The target is an anti-sigma factor antagonist from a Deltaproteobacteria bacterium.

Target sequence: MLSKMYSEGLVWFSIRGDVNLVDIADFLREMQREIATGSRGFILDLSNADHIQRHAFDSLINIKNKLRANGVKLVILCTRKMILDILKVERVPEHFEVMNDPSKVNLSFSFSTNLFAYRN

Starting minibinder sequence: MTPAEQFEAAARRGAQPAIDFLARYAREQGMPDLLADVERVRRIYERAKDRDPSAGKQAVAHLRILVFLYGVP

The two are predicted to dock like this:
């Protein structure tokens, strides 16, 4: 189940239970609406996910270039070791910043977009 | 109607019309990567449709993600 909240200029999405392609499509739709209103920093919290469908991993990875092209940063948060290990096996951290500590999320958004914009 | 609206109309009729619409769109627009991705959705759907009652819903969700990724207007 997808939920949304706002915190300090960031849009925080959470998906609970089983994460499938329907959940990813809903997340993208809601994120697109928030981008249209000016938001550029997003968190996808998977800490309450019990299972992630394999095609959902592929779909999540495929959105990276679209987000970068729009100046959007997405951080994946997960405090559950079992899900973190699955994300690593599926190579999600190669495409997105993945964090296990919600208290550090704001650091991920502080310097990354202005001073460290890569010329690559 | 925009292509994204036409896609949604097809998707309301079912997974097969949605797949067929977006494949035709990709061919007409000269978008071979989109076409390849749509044909992968078709293969996944065809393998699942008789065994998984959610297969159509998942195929449509996958196609919606492709509409987002490729910027279908």
């Amino acid at each position: 189940m997808l939920s949304k909240m706002y915190s300090e200029g960031l849009v925080w999405f959470s998906i609970r239970g089983d994460v499938n392609l329907v959940d990813i499509a809903d997340f993208l739709r809601e994120m697109q609406r928030e981008i249209a209103t000016g938001s550029r920093g997003f968190i996808l919290d998977l800490s309450n996910a019990d299972h992630i469908q394999r095609h959902a991993f592929d779909s999540l990875i495929n959105i990276k270039n679209k987000l970068r092209a729009n100046g959007v940063k997405l951080v994946i948060l997960c405090t559950r070791k079992m899900i973190l290990d699955i994300l690593k096996v599926e190579r999600v951290p190669e495409h997105f910043e993945v964090m296990n500590d919600p208290s550090k999320v704001n650091l991920s958004f502080s310097f990354s977009t202005n001073l460290f914009a890569y010329r690559n | 109607m925009t292509p994204a609206e036409q896609f949604e109309a097809a998707a309301r009729r079912g997974a097969q019309p949605a797949i067929d619409f977006l494949a035709r769109y990709a061919r007409e627009q000269g978008m071979p990567d989109l076409l390849a991705d749509v044909e992968r959705v078709r293969r996944i759907y065809e393998r699942a449709k008789d065994r998984d009652p959610s297969a159509g819903k998942q195929a449509v969700a996958h196609l919606r993600i492709l509409v987002f990724l490729y910027g279908v207007p």

All structures and outcomes described here were computed, so they reflect the predicted quality of an interface and were not checked by experiment.

## Step 1: Positions 10 and 69

With the binder edits A10->P and L69->I, the modelled interface improved, and the variant became the working design. In the binder's fourth helix, L69 had rested against target N62 and I63, whereas I69 reached only N62. Position 10, in the first helix, made no lasting contact with either side chain. Elsewhere, binder I44 gained contact with target H55, while the backbone of binder F68 lost a hydrogen bond to target K66. These mixed changes did not clearly explain the gain.

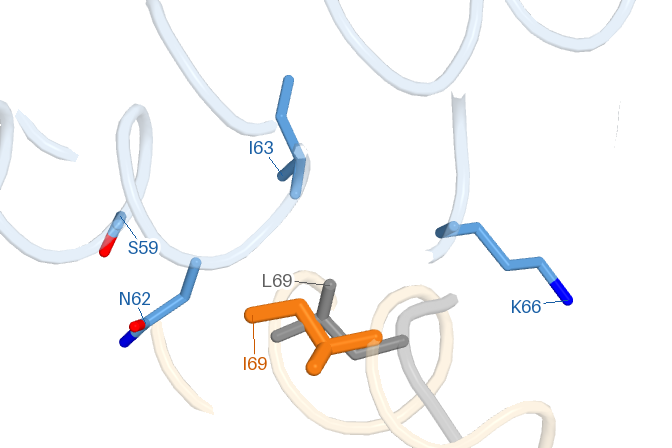
L69->I beside target S59, N62, I63 and K66, with the old side chain in gray, the new one in orange and target residues in blue. Throughout, dashed lines are the polar contacts of just the one model drawn; the discussion ignores those that don't recur across predictions.

## Step 2: Positions 61 and 62

A61->M with H62->T came out far behind in the prediction and was discarded. Both sites lie in the fourth helix, where A61 had sat against target L21 and V22, and H62 against L21. The variant could not be placed reliably, so its new contacts were unknown. Methionine may have crowded a space suited to alanine, or threonine may have covered L21 poorly.

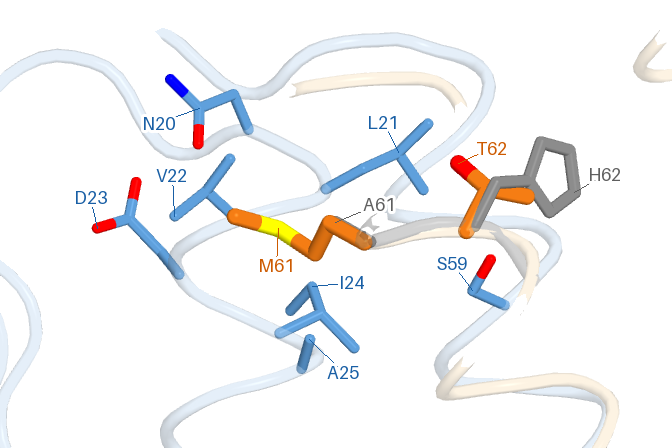
A61->M and H62->T overlaid on the earlier pose, near target N20, L21, V22 and A25.

## Step 3: Positions 61 and 68

The modelled interface deteriorated sharply with A61->S and F68->I, leaving the working design unchanged. Binder F68, also in the fourth helix, had spread its ring across target L28, Q32, I63 and K66. No dependable binding arrangement emerged for the variant. Isoleucine lacks that broad, flat surface, and serine brings a hydroxyl toward nonpolar target L21 and V22, so either could have been responsible.

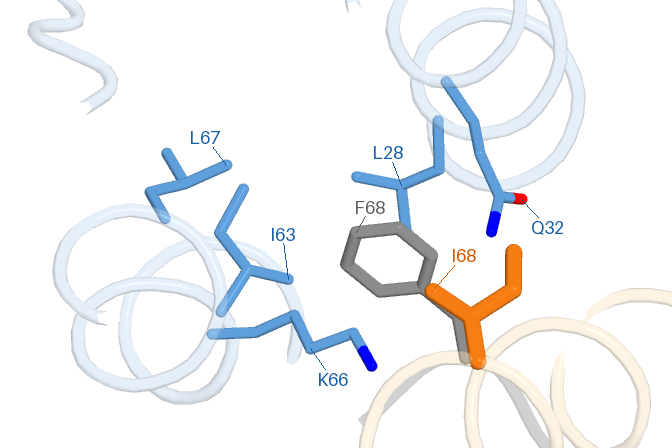
F68->I overlaid on the earlier pose, among target L28, Q32, I63, K66 and L67.

## Step 4: Positions 65, 68 and 69

Combining I65->P, F68->Y and I69->M put the variant far behind in the prediction, and it was dropped. Binder I65 had nestled among target I24, A25, L28 and S59, but the variant's position was too uncertain to compare contacts. Proline cannot donate the backbone hydrogen bond a helix needs, making it a natural suspect, although the other edits also altered contacting residues.

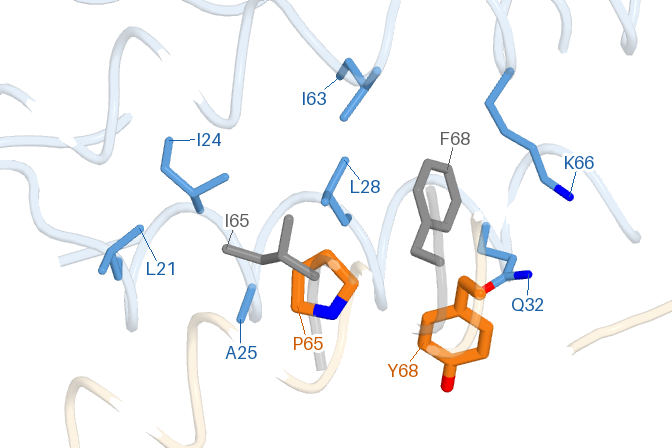
I65->P and F68->Y overlaid on the earlier pose, near target I24, A25, L28, Q32, I63 and K66.

## Step 5: Positions 7, 40 and 44

F7->L, R40->E and I44->R together came out ahead in the prediction, and all were carried forward. In the binder's third helix, I44 had simply leaned on target H55. R44 kept that contact and added a hydrogen bond to it, as arginine's long stem and polar tip allow. Binder I65 also picked up target L21. Positions 7 and 40 had no persistent target contact before or after, so R44 offered the most direct explanation, though it was not tested alone.

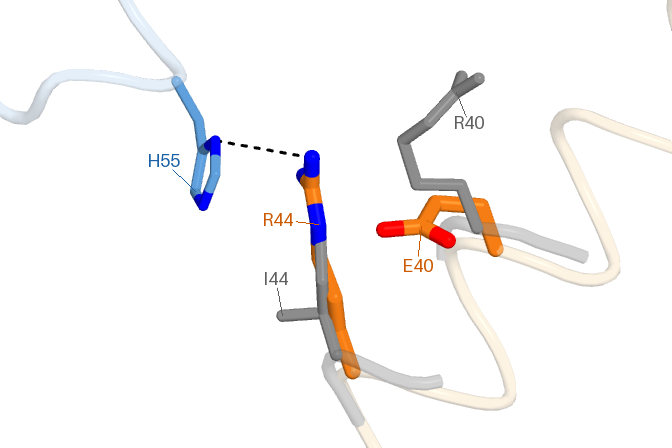
I44->R and R40->E, shown with target H55.

## Step 6: Positions 61 and 69

After A61->L and I69->Q, the modelled interface deteriorated greatly, and neither edit was kept. Binder A61 had touched target L21 and V22, and I69 had touched N62, but the variant found no convincing placement. Glutamine could in principle hydrogen-bond to an asparagine, yet any such benefit may have been outweighed by leucine's bulk at position 61.

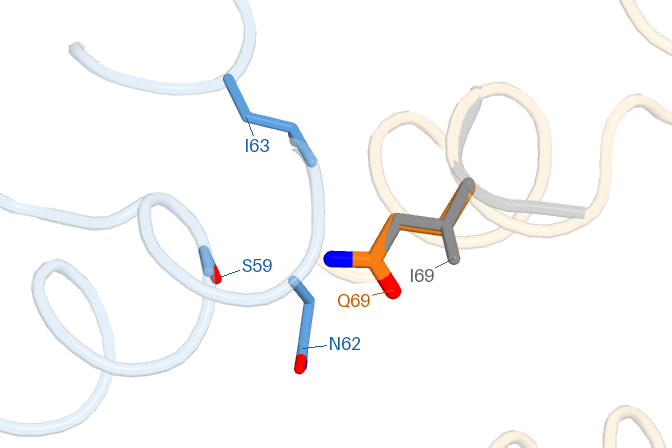
I69->Q overlaid on the earlier pose, beside target S59, N62 and I63.

## Step 7: Positions 44, 61 and 68

R44->S, A61->E and F68->L came out well behind the working design in the prediction and were rejected. In the working design, R44 bonded to target H55, and F68 again had its backbone hydrogen bond to target K66. The variant gave no trustworthy contacts. Serine probably fell short of H55, glutamate brought charge toward nonpolar target L21 and V22, and leucine offered less surface than the ring.

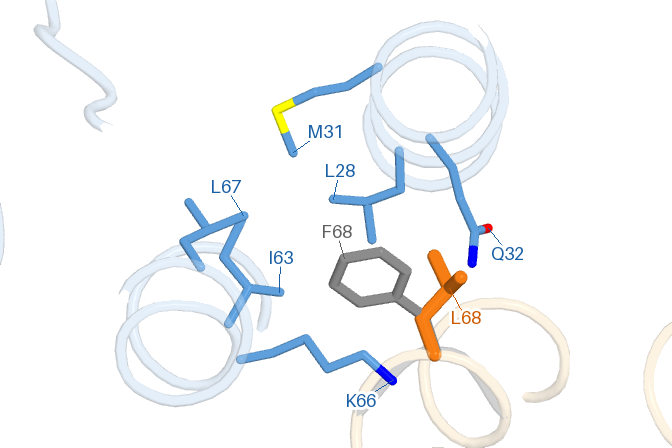
F68->L overlaid on the earlier pose, among target L28, M31, Q32, I63, K66 and L67.

## Step 8: Positions 44, 58 and 61

The edits R44->F, Q58->E and A61->L caused a large deterioration in the modelled interface and were set aside. Binder Q58, in the fourth helix, had originally hydrogen-bonded to target Q53, but by now lay against N20 and bonded to the backbone of L21. How the variant sat was unresolved. Glutamate lacks glutamine's hydrogen-bond donor, phenylalanine could not reproduce arginine's bond to target H55, and leucine again enlarged position 61.

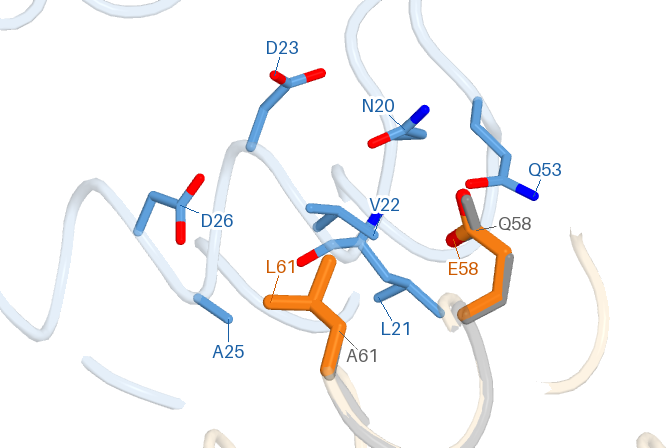
Q58->E and A61->L overlaid on the earlier pose, near target N20, L21, V22 and Q53.

## Step 9: Positions 58 and 68

Pairing Q58->Y with F68->L left the variant far behind in the prediction, so the working design stood. No reliable complex emerged even with binder A61 untouched. Tyrosine may have been too bulky to replace glutamine beside target N20 and L21, or leucine too small to span the site around target L28 and I63.

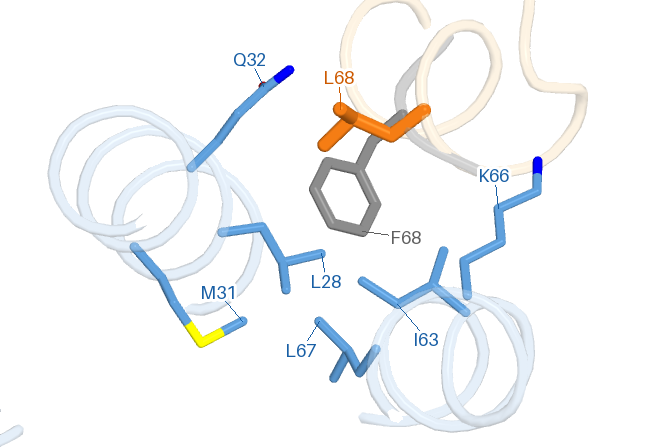
F68->L with target L28, M31, Q32, I63, K66 and L67.

## Step 10: Positions 44, 58 and 62

With R44->N, Q58->Y and H62->D, the modelled interface deteriorated severely, and the edits were abandoned. The original residues had engaged target H55, N20 and L21, while their replacements could not be located with confidence. Asparagine has much less reach than arginine, and aspartate is a poor partner for nonpolar L21. Tyrosine's share of the loss remained unclear.

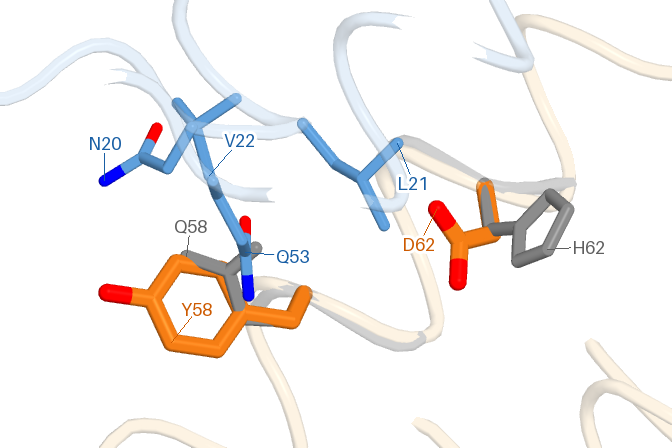
Q58->Y and H62->D overlaid on the earlier pose, near target N20, L21, V22 and Q53.

## Step 11: Positions 58, 61 and 68

Q58->A, A61->W and F68->W finished far behind in the prediction and went no further. The variant had no credible fit to the target. Alanine could not supply glutamine's side-chain bond to the target L21 backbone, and the tryptophans may have overfilled the spaces beside target V22 and L28. More hydrophobic surface is useful only where there is room for it.

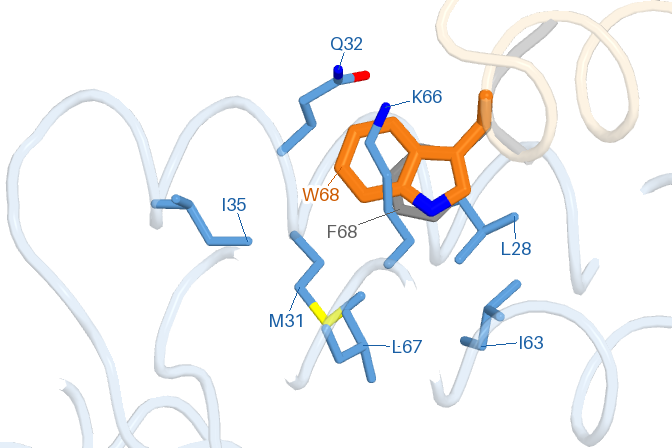
F68->W overlaid on the earlier pose, among target L28, M31, Q32, I35, I63, K66 and L67.

## Step 12: Positions 65 and 69

The modelled interface deteriorated markedly under I65->V and I69->L, and the pair was not retained. Binder I65 had contacted target L21, I24, A25, L28 and S59, and I69 had contacted N62. The variant's contacts could not be established. Because the starting design had accommodated L69, suspicion fell on valine, which is one carbon smaller than isoleucine and may have left a largely nonpolar site underfilled.

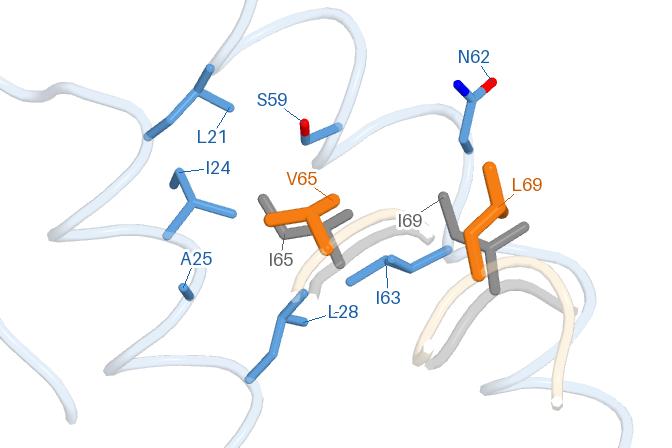
I65->V and I69->L with target L21, I24, A25, L28, S59, N62 and I63.

## Step 13: Positions 57 and 64

K57->R with R64->I came out behind in the prediction, and the working design stayed as it was. In the fourth helix, lysine and arginine at position 57 both merely grazed target V22. Binder R64 had only brushed target A25, whereas I64 settled against it. However, binder Q58 lost its hydrogen bond to the target L21 backbone, so the added nonpolar contact may have come at a cost nearby.

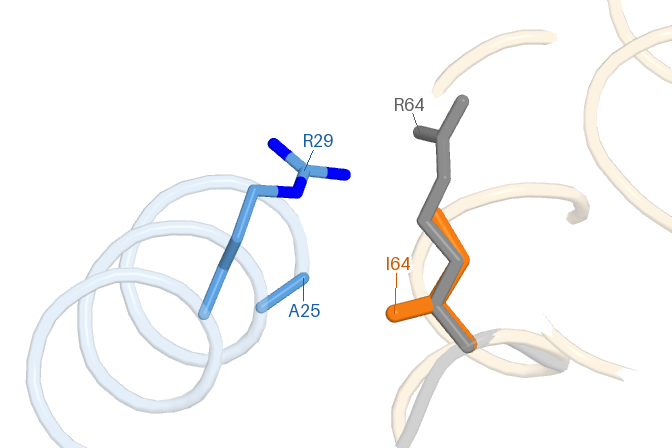
R64->I beside target A25 and R29.

## Step 14: Positions 61 and 68

Making A61->V and F68->Y brought a steep deterioration in the modelled interface, and both were discarded. Although the edits were chemically modest, the variant had no well-defined placement. Valine's branch may have crowded target L21 and V22, and it also suits a helix less well than alanine. Tyrosine's hydroxyl may have lacked room or a partner near target L28 and I63.

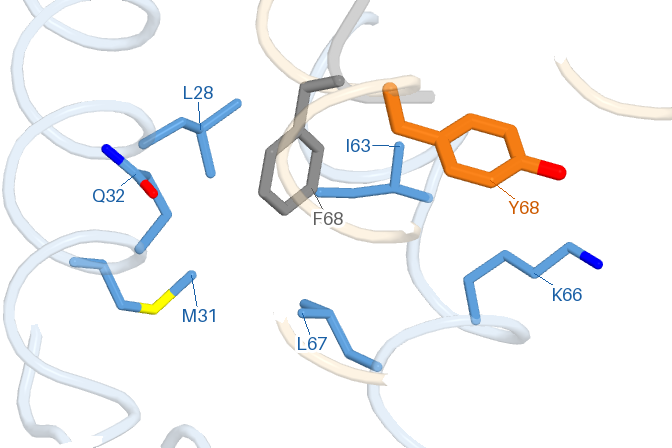
F68->Y with target L28, M31, Q32, I63, K66 and L67.

## Step 15: Positions 64, 68 and 71

R64->L, F68->H and G71->S fell far behind in the prediction and were not adopted. Binder R64 and the loop residue G71 had made only glancing contact with target A25 and K66, respectively. The variant's arrangement was uncertain, but replacing the well-embedded F68 with a smaller, more polar ring seemed the likeliest cause. Losing glycine's flexibility could also have mattered.

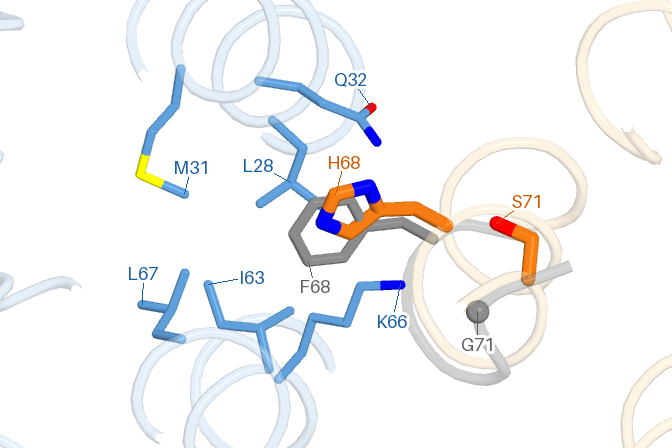
F68->H and G71->S overlaid on the earlier pose, near target L28, Q32, I63, K66 and L67.

## Step 16: Positions 57, 62 and 68

With K57->R, H62->M and F68->L, the modelled interface deteriorated heavily, so the working design was kept. The variant yielded no dependable contacts. R57 had been compatible with a defined complex in step 13, which pointed toward methionine replacing histidine against target L21, or the loss of the ring against target L28 and I63.

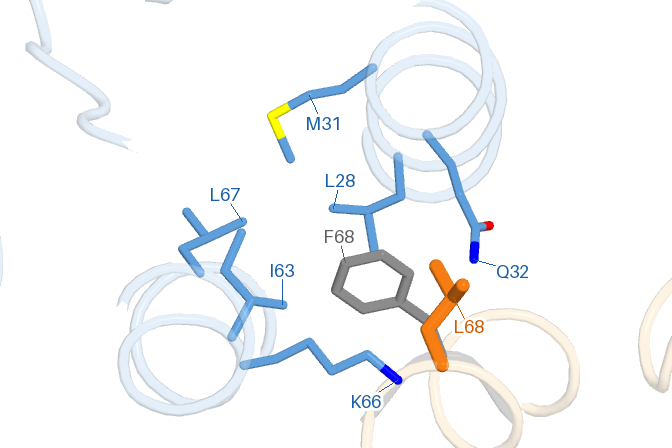
F68->L overlaid on the earlier pose, near target L28, M31, Q32, I63, K66 and L67.

## Step 17: Positions 69 and 70

I69->L with Y70->H came out far ahead in the prediction and became the working design. Where I69 had touched only target N62, the restored leucine also reached I63, perhaps because it branches farther from the backbone. Binder I65 gained target I63 while losing L21 and L28, and Q58 lost its bond to the L21 backbone. Neither tyrosine nor histidine at position 70, in the fourth helix, held a lasting target contact.

Better packing around I63 may have helped, but L69 was already in the starting design, so the contacts did not fully explain a gain this large. Its success here did strengthen the case against V65 in step 12.

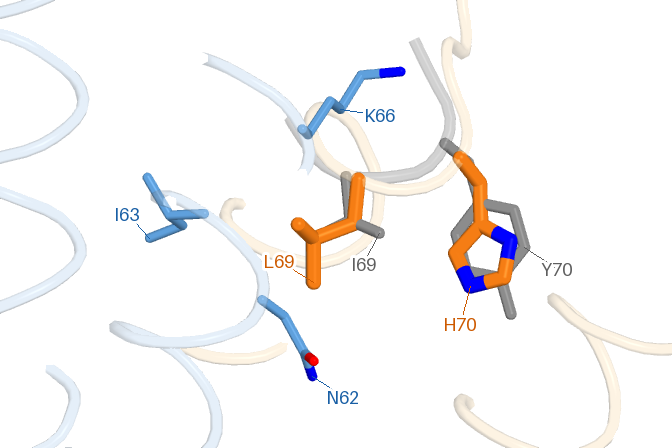
I69->L and Y70->H with target N62, I63 and K66.

## Step 18: Positions 44 and 61

R44->K and A61->L made the modelled interface deteriorate drastically and were rejected. Binder R44 now rested on target H55 without a hydrogen bond, and A61 still met target L21 and V22. The variant could not be positioned reliably. Lysine preserved the charge and much of the length of arginine, making crowding by leucine the more plausible cause.

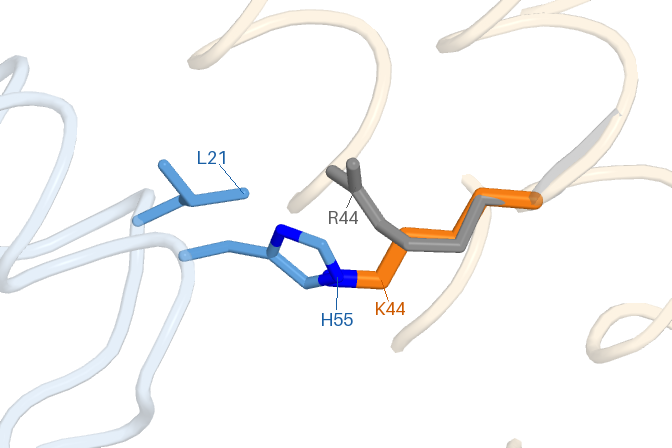
R44->K overlaid on the earlier pose, with target L21 and H55.

## What the predictions favored

The best design came from step 17. It had a confidently modelled interface and came out far ahead of the start in the prediction, carrying F7->L, A10->P, R40->E, I44->R and Y70->H. Of these sites, only position 44 made steady contact with the target.

Final sequence: MTPAEQLEAPARRGAQPAIDFLARYAREQGMPDLLADVEEVRRRYERAKDRDPSAGKQAVAHLRILVFLHGVP

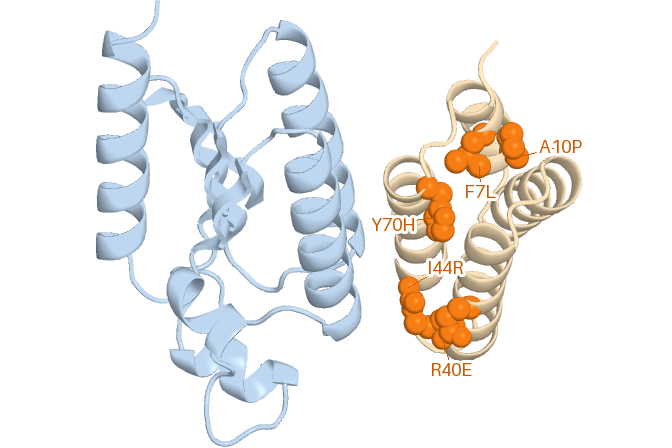
The whole final complex, with the target in pale blue, the binder in pale orange and side chains that differ from the start as orange spheres.

The binder's fourth helix carried most of the interface. The predictions favored a tiny nonpolar residue, A61, against target L21 and V22, and a larger branched one, I65, against target I24, A25, S59 and I63. They also favored the plain aromatic ring of F68 among target L28, Q32, I63, K66 and L67. Leucine at position 69 covered target N62 and I63, though isoleucine was tolerated. Around this core, the preferred binder residues were polar: Q58 against target N20, H62 against L21, and the long R44 against H55.

Every variant that changed binder position 61, 62, 65 or 68 fell far behind, as did those changing 58. All carried other edits too, so individual causes remained inferences. With that limit, the predictions favored avoiding bulk or polarity at 61, proline or a smaller side chain at 65, and any replacement of phenylalanine at 68, even a close relative.